# Exploring a nanobody interface on a TetR family regulator

The target is the C-terminal domain-containing protein of a TetR family transcriptional regulator from Actinomycetes.

Target sequence: MANLADFDSRPGQVRDALSRQHRDWLALIESELRHAVDAGEIAELDTGLVAFQIDAVLAAANTALRLGDEDAVDKVRRVVDGFLAPPR

Starting nanobody (VHH): QVQLQESGGGLVQPGGSLRLSCAASGSTLLILMGGWYRQAPGKQREQVATIFGPDDPDYADSVKGRFTISRDNAKNTVYLQMNSLKPEDTAVYYCNAFFLLRRLRFPLSWGQGTQVTVSS

Predicted starting complex, target first:
Amino acid sequence: MANLADFDSRPGQVRDALSRQHRDWLALIESELRHAVDAGEIAELDTGLVAFQIDAVLAAANTALRLGDEDAVDKVRRVVDGFLAPPR
Amino acid sequence: QVQLQESGGGLVQPGGSLRLSCAASGSTLLILMGGWYRQAPGKQREQVATIFGPDDPDYADSVKGRFTISRDNAKNTVYLQMNSLKPEDTAVYYCNAFFLLRRLRFPLSWGQGTQVTVSS
């Protein structure tokens, strides 16, 4: 793992390149959320925040599964479903 | 409702290959996570491969370099390409997948699985 000195002197072009790959994934999630809101499938929400939350919960589930917690997938599903309220 | 169907198992010789498919019914969905798991006789179910996010797969140590997990969002399918198969890979293989915007009211359950048997 690179140490902080490799990225520290500027939030620079290296960090931006690594972040771009992850931003493309988050943008895909945001786009799907926006389509669902526009189609009336879920209530209005902060797509950027919810995409971040979904991504973070997926990372936690991956770790839990590698450690043998077979319930992690169901927990993630329930958490994500909680983010996606039906329209009012 | 999303229903997952495993397929692609069979009997192969050591060194052979199989490709497992885990297909979901319905319209195109964003796959947030896909996973393959296996259970051999007398053992607990273990994770074989998972894919999270855009393209970050994780593999059990016993299959690294031999198995490849992938997904095709257009087909709602998660694949497991299994190469260089060994007798210890003999097991029933189960999949799961989690899709954005499919609200599963029932717990994710393991299906019947697909049997992979590696024997000479």
């Amino acid at each position: 793992m690179a140490n902080l000195a490799d990225f520290d002197s500027r939030p620079g072009q290296v960090r931006d390149a690594l972040s771009r790959q992850h931003r493309d994934w988050l943008a895909l999630i945001e786009s799907e959320l926006r389509h669902a809101v526009d189609a009336g499938e879920i209530a209005e929400l902060d797509t950027g925040l919810v995409a971040f939350q979904i991504d973070a919960v997926l990372a936690a589930a991956n770790t839990a599964l590698r450690l043998g917690d077979e319930d992690a997938v169901d927990k993630v599903r329930r958490v994500v479903d909680g983010f996606l309220a039906p329209p009012r | 409702q999303v229903q997952l169907q495993e397929s692609g198992g069979g009997l192969v010789q050591p060194g052979g290959s199989l490709r497992l498919s885990c297909a979901a019914s319905g319209s195109t969905l964003l796959i947030l996570m896909g996973g393959w798991y296996r259970q051999a006789p007398g053992k607990q179910r273990e994770q074989v491969a998972t894919i999270f996010g855009p393209d970050d797969p994780d593999y059990a140590d016993s299959v690294k370099g031999r198995f490849t997990i992938s997904r095709d969002n257009a087909k709602n399918t998660v694949y497991l390409q299994m190469n260089s198969l060994k007798p210890e890979d003999t097991a029933v293989y189960y999949c799961n997948a989690f899709f954005l915007l499919r609200r599963l009211r029932f717990p994710l359950s393991w299906g019947q699985g697909t049997q992979v048997t590696v024997s000479s």

The site is mostly helical. On the target, Trp25, Leu58 and Asn62 face the binder's CDR1 and CDR2 loops, while Leu33, Ala36, Val76 and Arg77 face CDR3. Numbering is sequential along each chain, not by an antibody scheme.

All structures and binding effects here are computed and would need confirming by experiment. Each mutant of the nanobody is compared with the reference, the best design so far.

## 1. What do phenylalanine 52 to methionine and arginine 105 to proline do?

Phe52 rests against target Leu58, Ala61, Asn62 and Leu65. Arg105 has no lasting contact.

Result: The pair is expected to enhance affinity and becomes the reference. Met52 keeps all but target Leu65, and Pro105 grazes target Arg77. Proline may stiffen CDR3, though either mutation could be responsible.

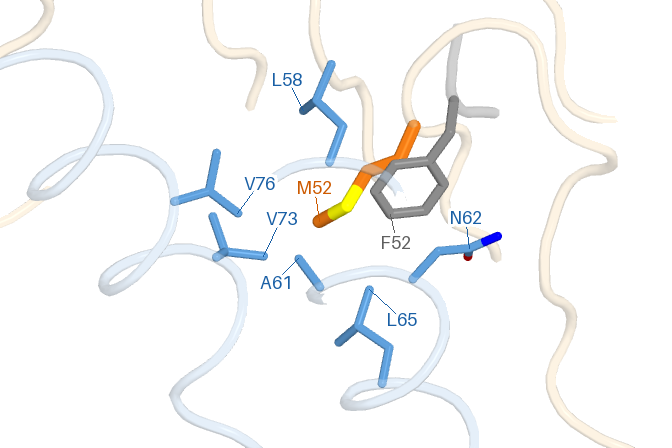
Phenylalanine 52 to methionine near target Leu58, Ala61 and Asn62, with the old side chain gray, the new orange and target residues blue. In every panel, a dashed line is a polar contact in that particular model; some don't hold up in repeat predictions, and the text doesn't count them.

## 2. What about leucine 100 to aspartate with leucine 104 to phenylalanine?

Leu100 lies against target Ile29, Glu32 and Leu33. Leu104 only brushes target Arg77.

Result: Computed binding goes down sharply. The binder shifts, Asp100 loses its contacts, and Phe104 settles against target Ile42, Asp81, Leu84 and Pro86. A carboxylate probably suits neither the greasy patch nor the nearby glutamate.

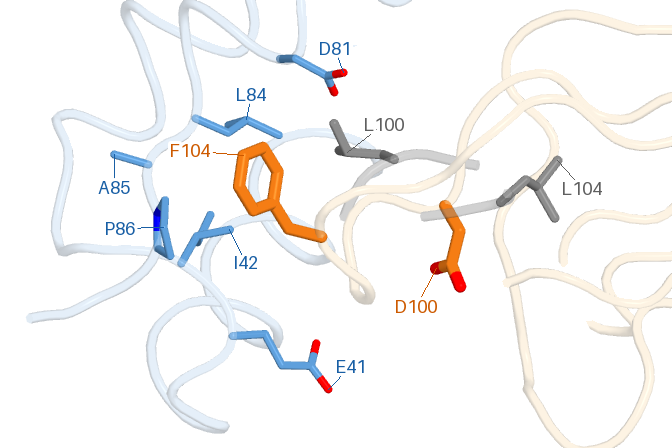
Leucine 100 to aspartate and leucine 104 to phenylalanine, old binder overlaid on the new pose, with target Ile42, Asp81 and Leu84.

## 3. How does leucine 100 to asparagine fare with phenylalanine 106 to tryptophan?

Leu100 again starts against target Ile29, Glu32 and Leu33, while Phe106 skims target Arg77.

Result: This mutant underperforms in silico. Trp106 leans on target Arg77, but Asn100 disengages and the pose moves. Even a neutral polar group seems a poor substitute for this leucine.

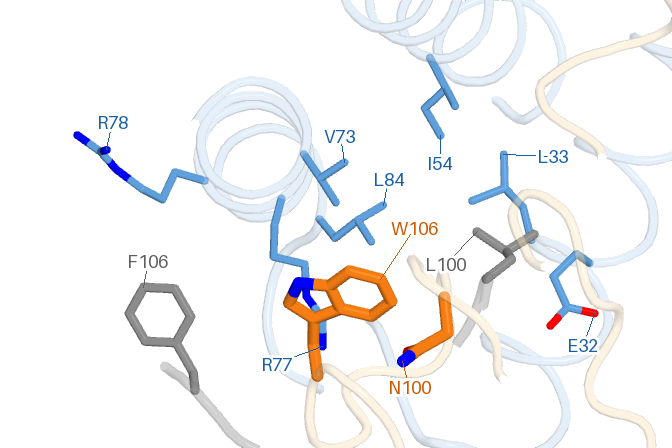
Leucine 100 to asparagine and phenylalanine 106 to tryptophan, with target Glu32, Leu33 and Arg77.

## 4. What follows from proline 54 to aspartate and phenylalanine 98 to arginine?

Pro54 sits on target Trp25, and Phe98 covers target Val76, Arg77 and Val80.

Result: The pair is predicted to be severely damaging, and no reliable binding arrangement emerges. Both mutations bring charge to nonpolar contacts, and Arg98 might also repel target Arg77.

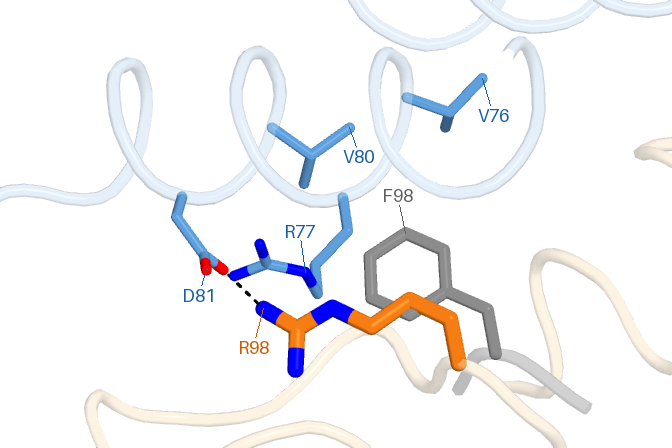
Phenylalanine 98 to arginine, with target Val76, Arg77 and Val80.

## 5. What do methionine 33 to tyrosine and methionine 52 to isoleucine change?

Met33 touches target Val73. Met52 contacts target Leu58, Ala61 and Asn62.

Result: The mutant comes out ahead in the prediction and is the new reference. Tyr33 holds target Val73, Ile52 keeps target Leu58 and Asn62, and binder Leu108 gains target Arg77. Less flexible side chains may cost less to fix in place, but their contributions cannot be separated.

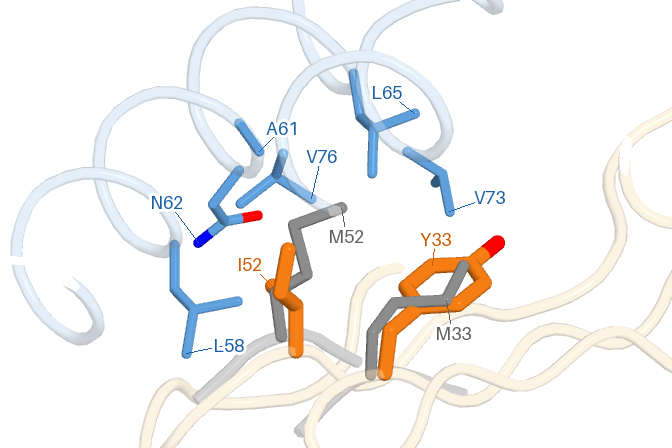
Methionine 33 to tyrosine and methionine 52 to isoleucine, with target Leu58, Asn62 and Val73.

## 6. How about leucine 30 to phenylalanine with leucine 104 to arginine?

Leu30 nestles against target Trp25, Leu28 and Ile29. The backbone of Leu104 now hydrogen-bonds to target Arg77.

Result: Computed binding drops steeply. Phe30 adds target Glu32 and Arg104 forms a salt bridge with target Asp81, but binder Leu100 loses packing and Pro105 its backbone bond to target Arg77. The new contacts may pull CDR3 out of position.

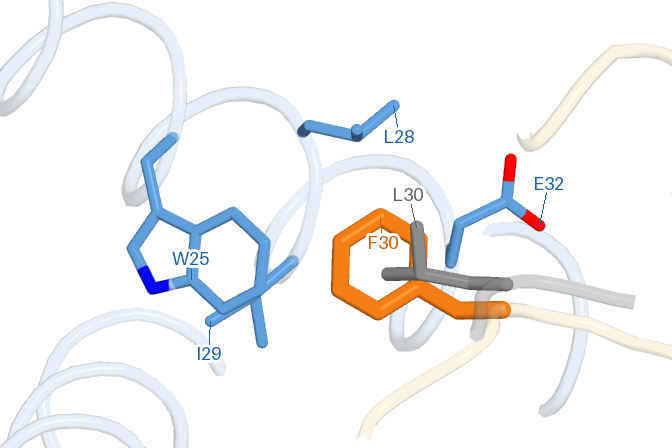
Leucine 30 to phenylalanine, with target Trp25, Leu28, Ile29 and Glu32.

## 7. What happens with leucine 101 to threonine and leucine 108 to arginine?

Leu101 meets target Glu32, Ala36 and Ile42, while Leu108 lies along target Arg77.

Result: These mutations are expected to reduce affinity greatly. Thr101 merely grazes target Leu84, Arg108 moves to target Asp74, and binder Pro105 and Phe106 release target Arg77. Threonine may be too short and polar to replace leucine.

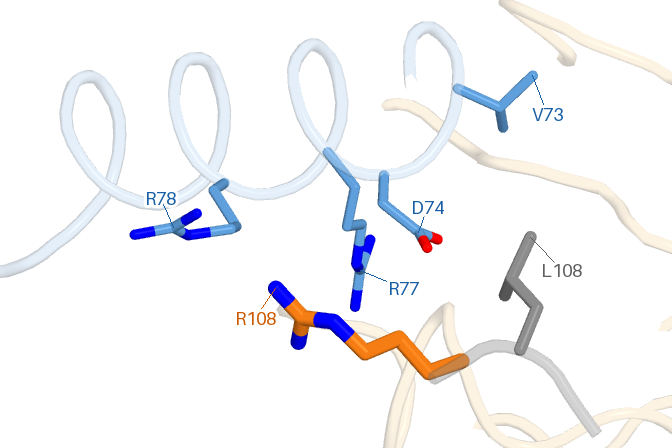
Leucine 108 to arginine, with target Asp74 and Arg77.

## 8. What is the effect of glycine 53 to alanine and phenylalanine 98 to leucine?

Gly53 lightly touches target Trp25 and Leu58. Phe98 contacts target Val76 and Arg77.

Result: The pair is predicted to be tolerated, scoring about level, so the reference stays. Ala53 rests on target Trp25, and Leu98 keeps both partners while adding target Val73. The aromatic ring appears dispensable.

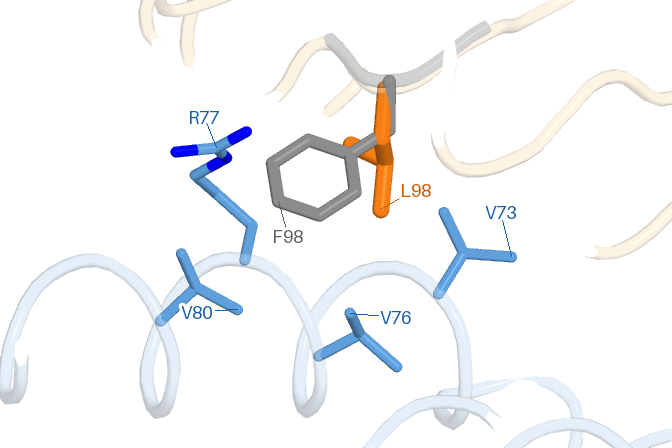
Phenylalanine 98 to leucine, with target Val73, Val76 and Arg77.

## 9. Where do isoleucine 52 to glutamine and arginine 102 to tyrosine lead?

Ile52 sits against target Leu58 and Asn62, and Arg102 just reaches target Glu41.

Result: The mutant falls far behind in the prediction, with no dependable pose. An amide may be too polar where phenylalanine, methionine and isoleucine all fit, although Tyr102 could share the blame.

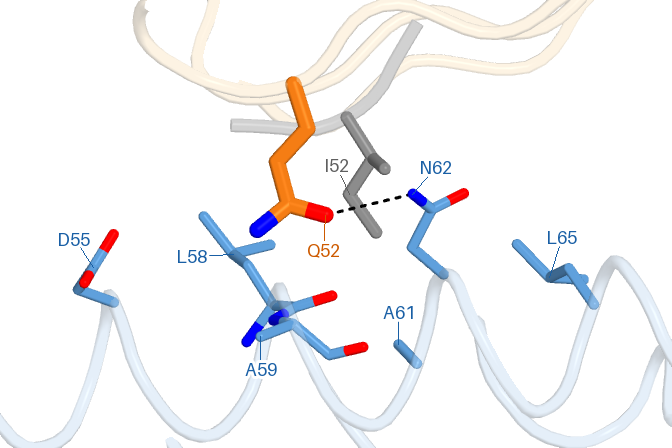
Isoleucine 52 to glutamine, with target Leu58, Ala61 and Asn62.

## 10. What comes of phenylalanine 98 to tyrosine and arginine 103 to glycine?

Phe98 lies on target Val76 and Arg77. Arg103 brushes target Asp81.

Result: Computed binding goes down. Tyr98 trades target Val76 for Val80 and hydrogen-bonds to target Asp81, while Gly103 makes no lasting contact. Binder residues 104 and 105 lose their backbone bonds to target Arg77, perhaps because glycine loosens the loop.

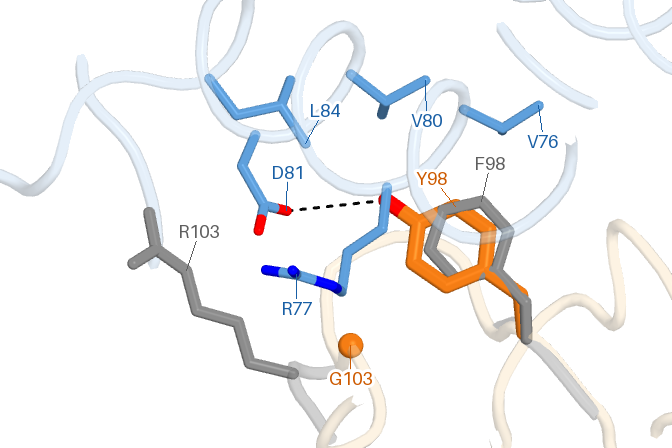
Phenylalanine 98 to tyrosine and arginine 103 to glycine, with target Val76, Arg77 and Asp81.

## 11. How do leucine 32 to alanine and phenylalanine 106 to leucine perform?

Leu32 spans target Trp25 and Leu58. Phe106 covers target Arg77 and Arg78.

Result: The pair is expected to reduce affinity. Ala32 retains only target Leu58, and Leu106 only target Arg77. Both smaller side chains probably bury less surface.

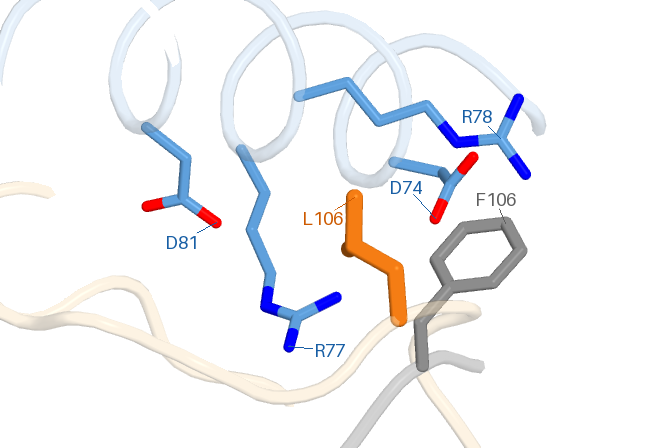
Phenylalanine 106 to leucine, with target Arg77 and Arg78.

## 12. What about leucine 101 to methionine with proline 107 to arginine?

Leu101 contacts target Glu32, Ala36 and Ile42. Pro107 skims target Asp74 and Arg77.

Result: This mutant underperforms badly in silico. Met101 finds no stable partner, Arg107 only grazes target Arg77, and the backbone bonds from binder residues 104 and 105 disappear. Removing proline may alter the loop's shape.

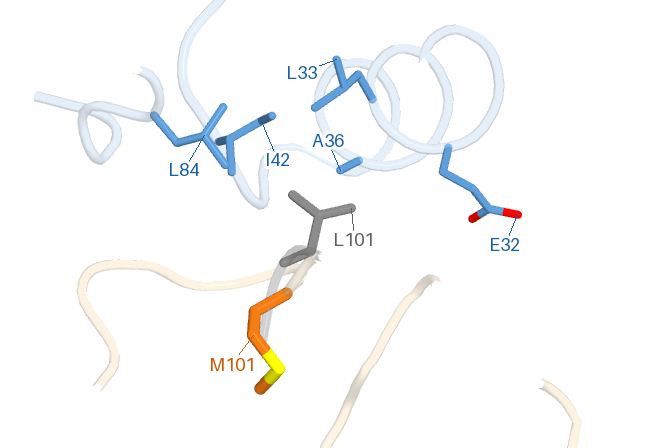
Leucine 101 to methionine, with target Glu32, Ala36 and Ile42.

## 13. What do glycine 53 to aspartate and aspartate 58 to proline bring?

Gly53 lies close to target Trp25 and Leu58. Binder Asp58 forms a salt bridge with target Arg66.

Result: The mutant comes out behind in the prediction. Asp53 brushes target Asn62, and Pro58 rests on target Leu65 and Arg66. Binder Asp56 takes over the salt bridge, but Pro54 leaves target Trp25, so rearrangement of CDR2 may be the cost.

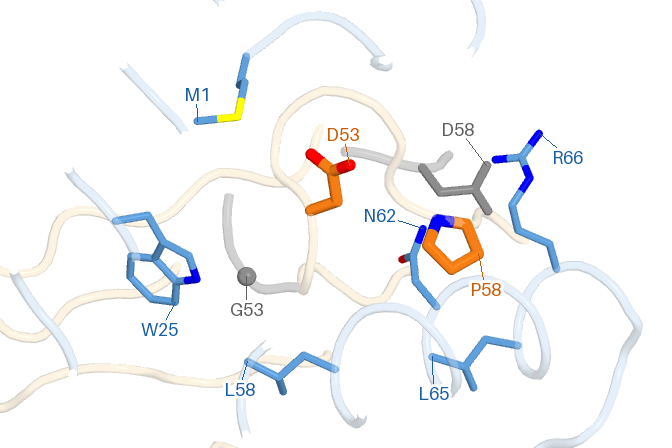
Glycine 53 to aspartate and aspartate 58 to proline, with target Trp25, Asn62 and Arg66.

## 14. How does isoleucine 31 to phenylalanine combine with phenylalanine 98 to threonine?

Ile31 has slight contact with target Trp25, while Phe98 sits on target Val76 and Arg77.

Result: The combination is predicted to be highly damaging. Phe31 gains nothing, Thr98 loses target Val76, and binder Leu100 and Leu101 shed contacts. Threonine is plausibly too small for this patch.

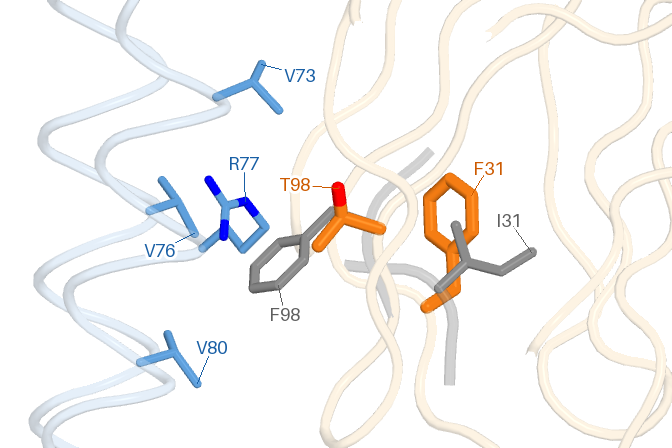
Isoleucine 31 to phenylalanine and phenylalanine 98 to threonine, with target Val76 and Arg77.

## 15. What happens with phenylalanine 98 to leucine and arginine 103 to serine?

Phe98 contacts target Val76 and Arg77, and Arg103 grazes target Asp81.

Result: The mutant outperforms the reference in silico and replaces it. Leu98 keeps both partners, Ser103 has none, and a few other CDR3 contacts lapse, so contacts do not explain the gain. Mutant 8 also had Leu98 and came out level, which hints at a role for Ser103, though Ala53 clouds that comparison.

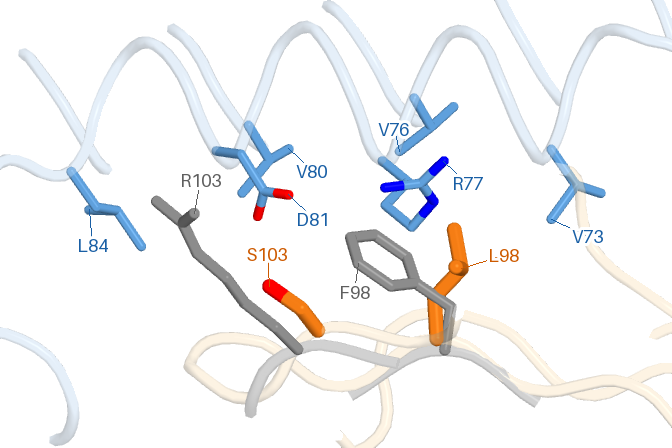
Phenylalanine 98 to leucine and arginine 103 to serine, with target Val76, Arg77 and Asp81.

## 16. What do isoleucine 31 to phenylalanine and proline 107 to arginine do together?

Ile31 brushes target Trp25. Pro107 now has no lasting contact.

Result: Computed binding falls sharply. The new residues' contacts match the old ones and offer no explanation. An effect on loop conformation is possible.

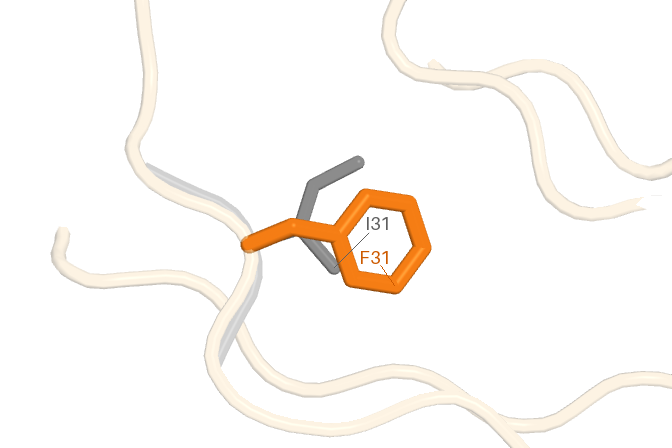
Isoleucine 31 to phenylalanine, with no target residue near enough to draw.

## 17. What about leucine 104 to glycine with proline 107 to arginine?

Leu104 skims target Arg77, while Pro107 stays clear of the target.

Result: The pair is expected to reduce affinity substantially. Neither new residue engages the target. Both mutations give the backbone more freedom, which may unsettle CDR3.

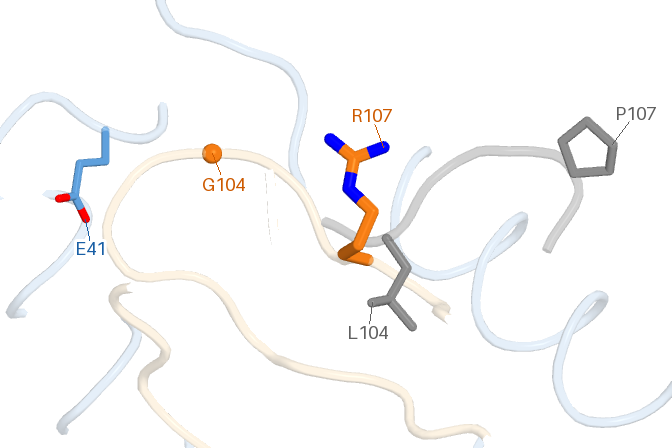
Leucine 104 to glycine and proline 107 to arginine, old binder overlaid on the new pose, with target Glu41.

## What this target wants from a binder

Mutant 15 is the best design overall, with a confidently modelled interface and predicted binding far above the start. It carries Tyr33, Ile52, Leu98, Ser103 and Pro105.

Final sequence: QVQLQESGGGLVQPGGSLRLSCAASGSTLLILYGGWYRQAPGKQREQVATIIGPDDPDYADSVKGRFTISRDNAKNTVYLQMNSLKPEDTAVYYCNALFLLRSLPFPLSWGQGTQVTVSS

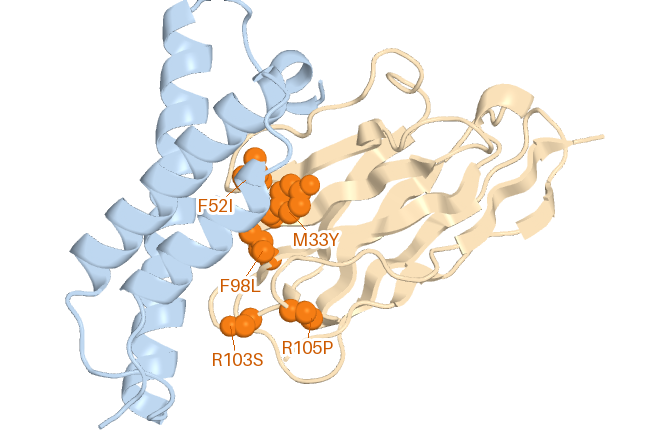
The final complex, target pale blue and binder pale orange, with side chains that differ from the start as orange spheres.

The predictions favor a largely nonpolar binding face. In CDR1, that means leucines at 30 and 32 around target Trp25, with Tyr33 against target Leu65 and Val73. In CDR2, a hydrophobic residue at 52 meets target Leu58 and Pro54 rests on target Trp25. Binder Asp55 and Asp58 supply polar links to target Asn62 and Arg66.

In CDR3, the predictions favor leucine or phenylalanine at 98 over target Val76 and Arg77, leucines at 100 and 101 against target Leu33 and Ala36, and Phe106 on target Arg77. Binder Leu104 and Pro107 seem worth keeping despite their sparse contacts, since every mutant replacing either falls far behind.

The predictions disfavor polar or charged side chains at 52, 98 and 100, smaller ones at 32 and 101, phenylalanine at 31, and new salt bridges that come at the expense of packing. Because all mutations came in pairs, each single-position preference remains an inference.